Mutating a nanobody against the cell division protein SepF

Target, SepF from the Terrabacteria group: MADAGHRVPEVLVIVPTSFEEIPHVVQALREYKSVVLNLAAMSPDYTQRTIDFITGGTHAMDGNCERIGEGIFLFTPNCVRVSNQNQTSSV

Starting nanobody, numbered sequentially rather than by an antibody convention: QVQLQQSGGGLVQAGGSLRLSCAASGRTSDIKIVGWFRQAPGKEREFVGGIDLRDDGTTYADSVRGRFTISRDDAKATVYLQMNSLKPEDTAVYYCATVVDYYDGDESVIELIWGQGTQVTVSS

In silico complex, binder last:
């Protein structure tokens, strides 16, 4: 592995309008891509089902899920560490 | 590292327009996507729209589609949110954000970077 890395980090932004698009999110995670998933365009009736589905799939792959806003999540494969804070500052 | 500086907010009457700016500094070549978010009082932060700088693809929340437009200026490393036909329910603190990825030694890292926020107030 002489490249700049074994796997080029990649982040997708997905804003689904229907549950039929959700398997594509799981497929992206299987391909070691990270996904910013925004459910704001989905019907509220499907939002919790979608969260449960992808959260379960992500955990099954030992990935990470972080809520970054209402209906907005970052899903990452297990080979990626997530940092969601400002640079460390002294107090 | 990457920092995002916002400007352009303020008070406007319903039906009016504002343009927000999100200027990036630091390793700006690591920025591939920029998203706009907003947080109204007592509510959780929600997605407004985003741009993929690799192909200029844009996405918008349904609540703002047709009224808000995202554009960019590569020379200034700046992304804009043009907000037209503003409504009182658009009142919020607006944030821009990006996700950068890099290697920290032998570890792959994804970092969420947020702008400082700017207030937009739309009076009826």

Every structure here, and every gain, loss or lack of change in binding, is a computed estimate and not a measurement.

Round 1. Here's what Y103→L does to this binder: it leaves predicted affinity about the same. In the nanobody's CDR3, Y103 hydrogen bonds to the backbone of target R7 and rests against P9, both in a loop near the target's N-terminus. Leucine has no hydroxyl and makes no lasting contact, so the tyrosine's interactions appear dispensable. The starting sequence remains the working design, the one that new mutations are built on and compared with.

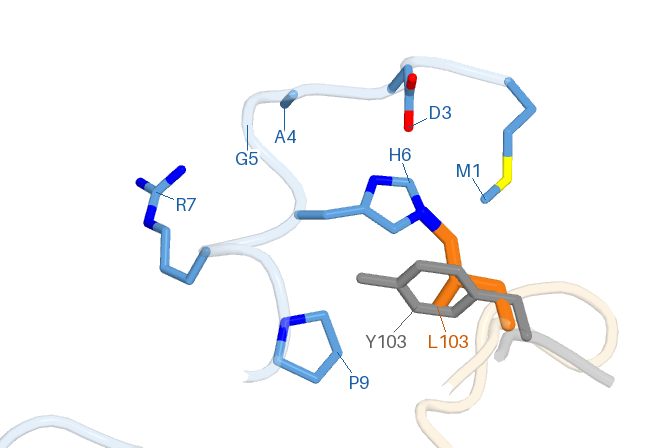
Y103→L beside target H6, R7 and P9, with the old side chain in gray, the new one in orange and target residues in blue. Here and below, any dashes link polar atoms that lie close in one sampled model; a bond that most other predictions lack is treated as absent in the text.

Round 2. Following E107→R, the complex shows essentially unchanged predicted binding. This CDR3 glutamate lies against target R81 and forms a salt bridge with it. Arginine keeps the packing but puts like charges together, and binder S108 loses touch with target V80. The reversal may be tolerated because binder D104 still pairs with R81. The working design keeps E107.

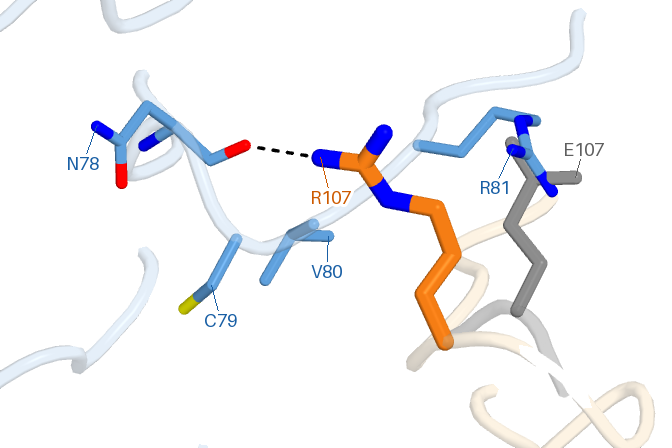
E107→R with target V80 and R81.

Round 3. The Y103→V variant is expected to bind on par with the working design. The short, branched valine only grazes target R7, giving up the tyrosine's hydrogen bond and its contact with P9. Binder V99 also slips away from target V11. Neither loss seems to cost much, and the mutation is not kept.

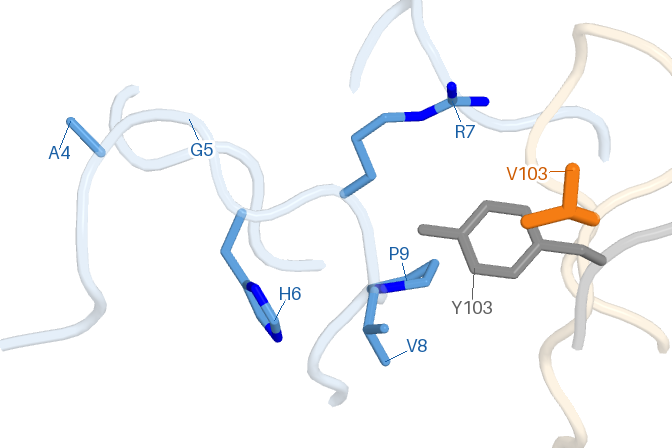
Y103→V near target R7, V8 and P9.

Round 4. Here's what R54→W/V99→F/D104→Y does to this binder: it sharply lowers predicted affinity. Beforehand, R54 in CDR2 hydrogen bonds to the backbone of target V11, V99 in CDR3 touches the same residue, and D104 forms a salt bridge with target R81. The variant cannot be placed reliably on the target. Crowding by the aromatic rings and loss of polar contacts are both plausible, but no single mutation can be blamed. All three are dropped.

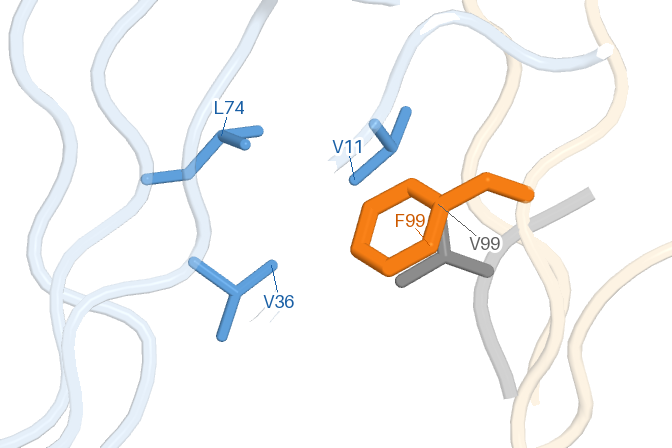
V99→F with target V11, V36 and L74.

Round 5. Following T59→I/V99→S/Y103→F, the complex shows severely impaired predicted binding. In the working design, T59 of CDR2 meets target V15, V99 meets V11 and Y103 meets R7 and P9. The variant has no dependable binding mode to inspect. Position 103 has already tolerated losing its hydroxyl, so suspicion leans toward the other changes, such as polar serine facing hydrophobic V11, though none is tested alone. The working design stands.

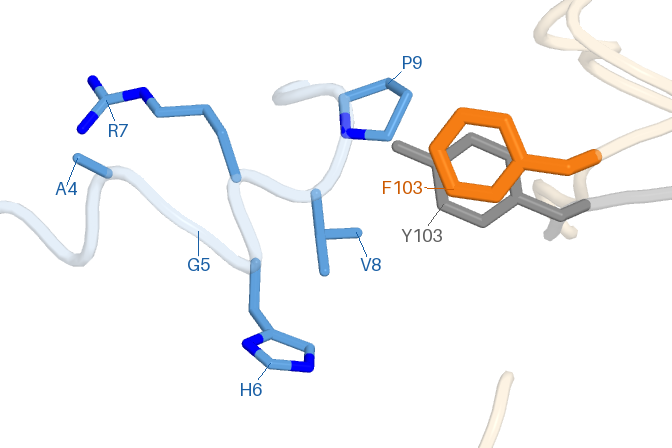
Y103→F alongside target H6, R7 and P9.

Round 6. The I33→A variant is predicted to bind about as well as the working design. I33, in CDR1, leans on V13 in a target strand. Alanine is too short to maintain that contact, and the hydrogen bond from binder R54 to the backbone of target V11 disappears too. This part of the interface seems forgiving, but with nothing gained, I33 stays.

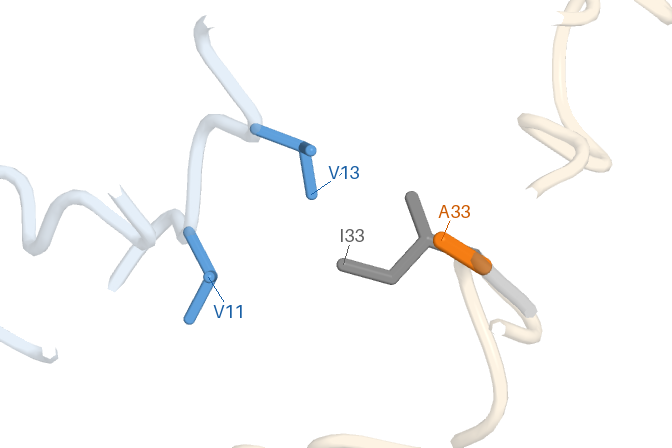
I33→A opposite target V11 and V13.

Round 7. Here's what Y103→Q does to this binder: it makes little difference to predicted affinity. Glutamine can form hydrogen bonds, yet it merely brushes target G5 and R7, reproducing neither the tyrosine's bond to R7 nor its packing against P9. A polar side chain thus fares like the aliphatic ones, and tyrosine is retained.

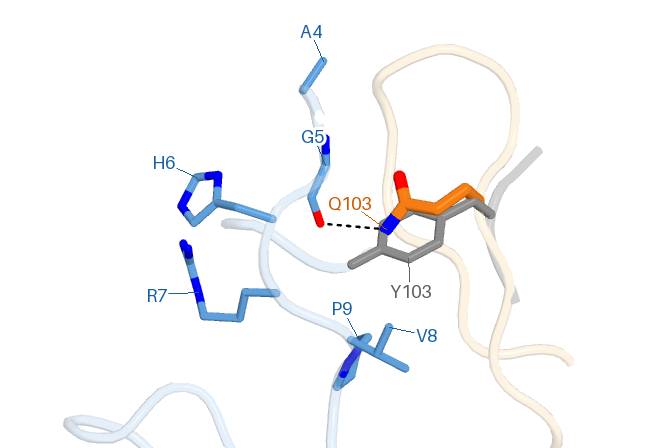
Y103→Q near target G5, R7 and P9.

Round 8. Following Y103→V/I110→Y/E111→F, the complex shows greatly weakened predicted binding, with no reliable placement of the nanobody. Since Y103→V alone is neutral, the other CDR3 changes are the likelier cause. I110 normally touches target V80 and pairs its backbone with R81 and S83, like a neighboring β-strand, while E111 skims target S83 and Q85. Large rings here may disrupt that pairing. The variant is set aside.

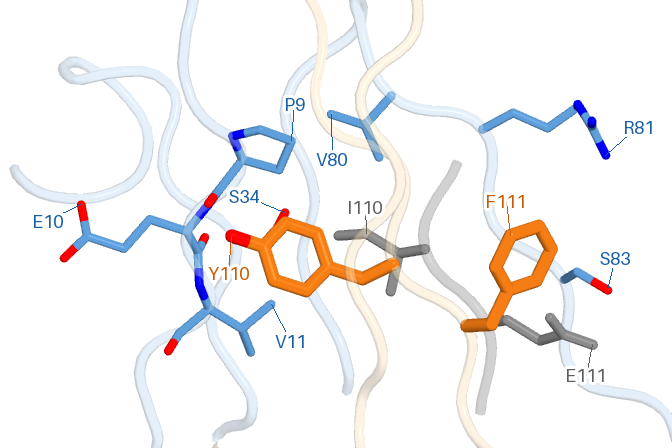
I110→Y/E111→F laid onto the earlier design's pose, with target V11, V80, R81 and S83.

Round 9. The Y103→D variant is expected to show binding similar to that of the working design. Despite its negative charge, aspartate forms no salt bridge with target R7, nor any other persistent contact to replace the tyrosine's. In this background, position 103 appears largely indifferent to size and charge. The working design is still the starting sequence.

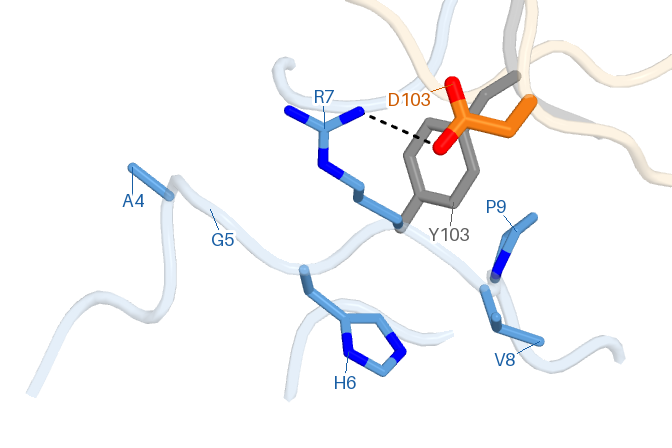
Y103→D next to target H6, R7 and P9.

Round 10. Here's what V99→L does to this binder: it raises predicted affinity. Valine at this CDR3 position touches target V11, whereas the longer leucine settles against L74, another hydrophobic strand residue. Binder Y103 also gains contact with target H6. A little more aliphatic reach probably fills the space against the target's sheet better. V99→L enters the working design.

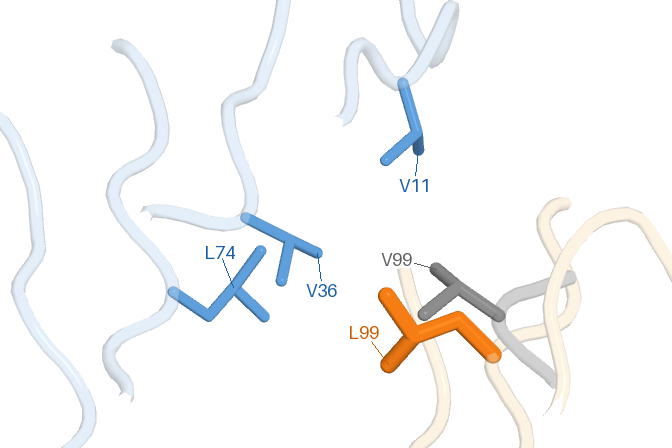
V99→L facing target V11, V36 and L74.

Round 11. Following V109→W, the complex shows impaired predicted binding. Both valine and tryptophan lie against target R81, but with tryptophan in this part of CDR3, binder D104 loses its salt bridge to R81 and E107 stops packing against it. The bulky ring may disturb how the loop gathers around the arginine. V109 stays.

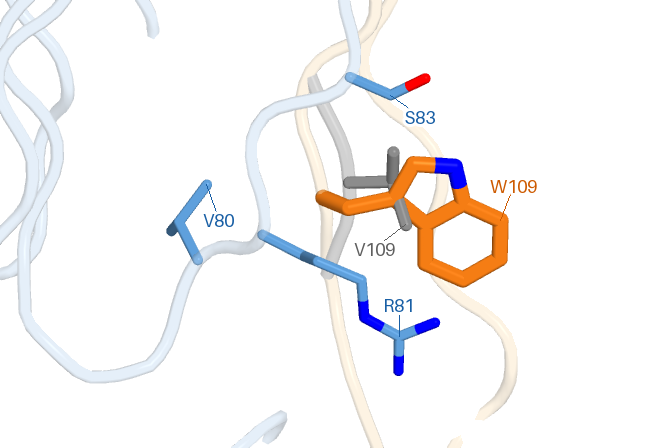
V109→W with target V80, R81 and S83.

Round 12. The I110→L variant is expected to bind on a level with the working design. Isoleucine now touches target V11 and V80; leucine keeps V11 and trades V80 for L74. The backbone hydrogen bonds to target R81 and S83 survive. Either isomer seems able to fill this hydrophobic spot without upsetting the strand pairing, and I110 is left in place.

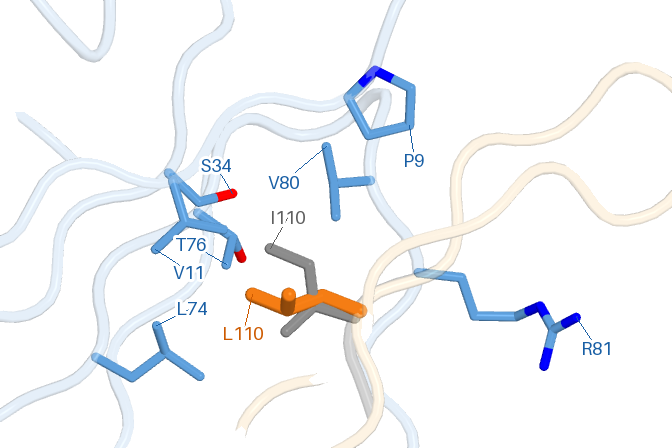
I110→L among target V11, L74, V80 and R81.

Round 13. Here's what L112→I does to this binder: it increases predicted affinity. Both residues, late in CDR3, contact target I68 and N84 and bond backbone to backbone with S83 and Q85. Elsewhere, binder L99 shifts from target L74 to V11, Y103 leaves target H6, and E111 loses its packing against target S83. These contacts do not explain the gain, although β-branched isoleucine favors an extended backbone and might steady the paired strand. L112→I joins V99→L in the working design.

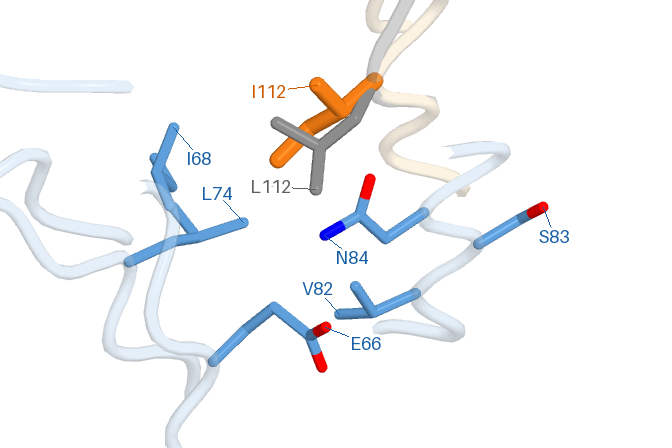
L112→I beside target I68, L74, S83 and N84.

Round 14. Following D106→S/S108→P/I112→L, the complex shows weaker predicted binding. Serine at 106 loses the aspartate's faint contact with target G5. Proline at 108 touches target P9 instead of V80 and keeps a backbone bond to R81. Leucine at 112 has the same partners as isoleucine, while binder L99 returns from target V11 to L74 and E111 again meets target S83. Undoing round 13 probably accounts for some of the decline, leaving the other mutations' effects unresolved. None is kept.

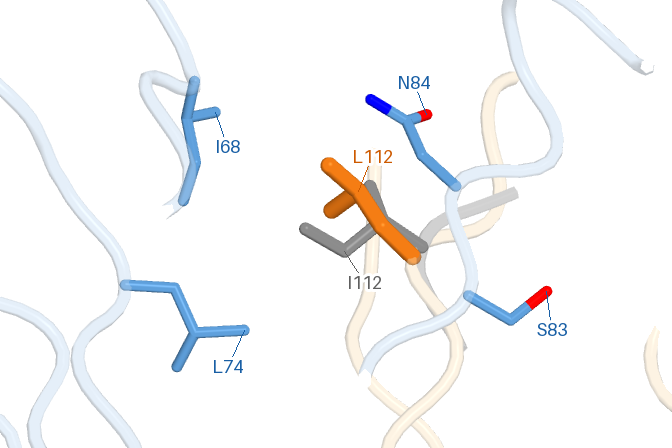
I112→L with target I68, L74, S83 and N84.

Round 15. The D101→S/Y103→L/E111→D variant is predicted to bind more strongly than the working design. In CDR3, D101 simply rests against target P9, whereas serine hydrogen bonds to its backbone. L103 gives up the tyrosine's bonds to target R7 and V8 and its contact with P9, lying instead along H6, R7 and V8. The shorter D111 turns a glancing contact with target S83 into a hydrogen bond. Binder D106 also gains packing and a backbone bond with target H6, and S108 reaches P9, though I112 leaves I68. A closer fit to the target's N-terminal loop may help, but the credit belongs to the set, especially as Y103→L alone is neutral in round 1. All three enter the working design.

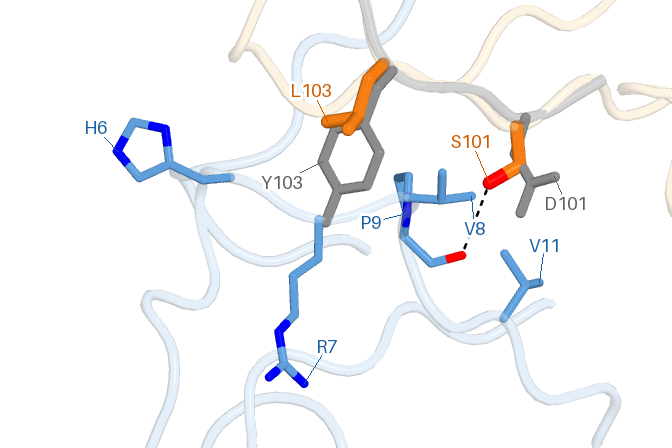
Y103→L/D101→S along target H6, R7, V8, P9 and V11.

Round 16. Here's what S101→D/L103→D/D111→E does to this binder: it lowers predicted affinity. D101 and E111 only graze the target, losing the hydrogen bonds to P9 and S83, and D103 makes none of leucine's contacts with H6, R7 and V8. Binder D106 releases target H6, and S108 loses its bond to the R7 backbone. The mutations largely reverse round 15, supporting that combination without singling out a member. The working design is unchanged.

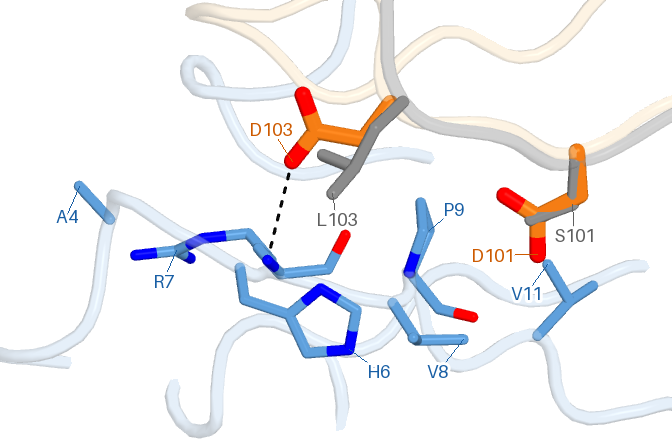
L103→D/S101→D near target H6, R7, V8 and P9.

Round 17. Following T59→N/S108→R/I113→T, the complex shows reduced predicted binding. N59 still touches target V15, and R108 preserves serine's contacts with target R7, P9, V80 and R81. Threonine at 113, in CDR3, loses only faint contacts with target Q85 and Q87. Elsewhere, binder D106 lets go of target H6, and I110 moves from target L74 to V11. A looser hold on the N-terminal loop may contribute, but the cause cannot be assigned to one mutation. These changes are discarded.

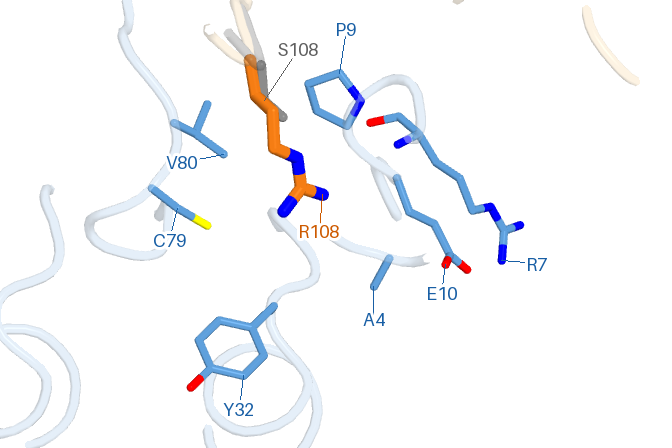
S108→R with target R7, P9 and V80.

The best design overall comes from round 15 and carries V99→L/D101→S/Y103→L/E111→D/L112→I, all in CDR3. It has a confidently modelled interface and is predicted to bind far better than the starting nanobody.

Its sequence is: QVQLQQSGGGLVQAGGSLRLSCAASGRTSDIKIVGWFRQAPGKEREFVGGIDLRDDGTTYADSVRGRFTISRDDAKATVYLQMNSLKPEDTAVYYCATLVSYLDGDESVIDIIWGQGTQVTVSS

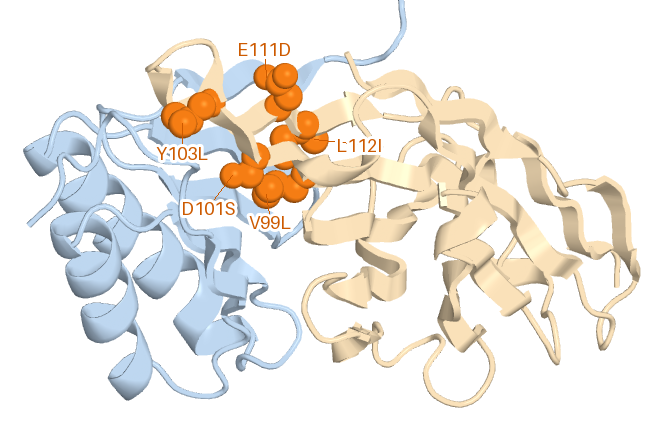
The whole final complex, with the target in pale blue, the binder in pale orange and side chains that differ from the start as orange spheres.

The predictions favor a binder whose CDR3 runs along the target strand from R81 to Q85, pairing backbones through binder positions 108, 110 and 112. Medium-sized aliphatic side chains suit the adjoining hydrophobic surface: leucine at 99 toward target V11 and L74, isoleucine or leucine at 110, and isoleucine in preference to leucine at 112. The combination of S101, L103 and D111 is also favored, offering short hydrogen-bonding groups to target P9 and S83 and a nonpolar surface to H6, R7 and V8.

Outside CDR3, binder F37, F47 and W114 cover target I68, I72 and N38, and binder E44 pairs with target R67. These framework residues are never varied, so their importance is inferred only from the models. Binder positions 33 and 107 each tolerate the substitution tried, as does 103 in the starting background.

The main thing the predictions argue against is added aromatic bulk in CDR3. Tryptophan at 109 weakens modelled binding on its own, apparently by disturbing the contacts around target R81. Rings at 99, 104, 110 and 111 appear only in combinations that fare very poorly, so they warrant caution without being individually ruled out.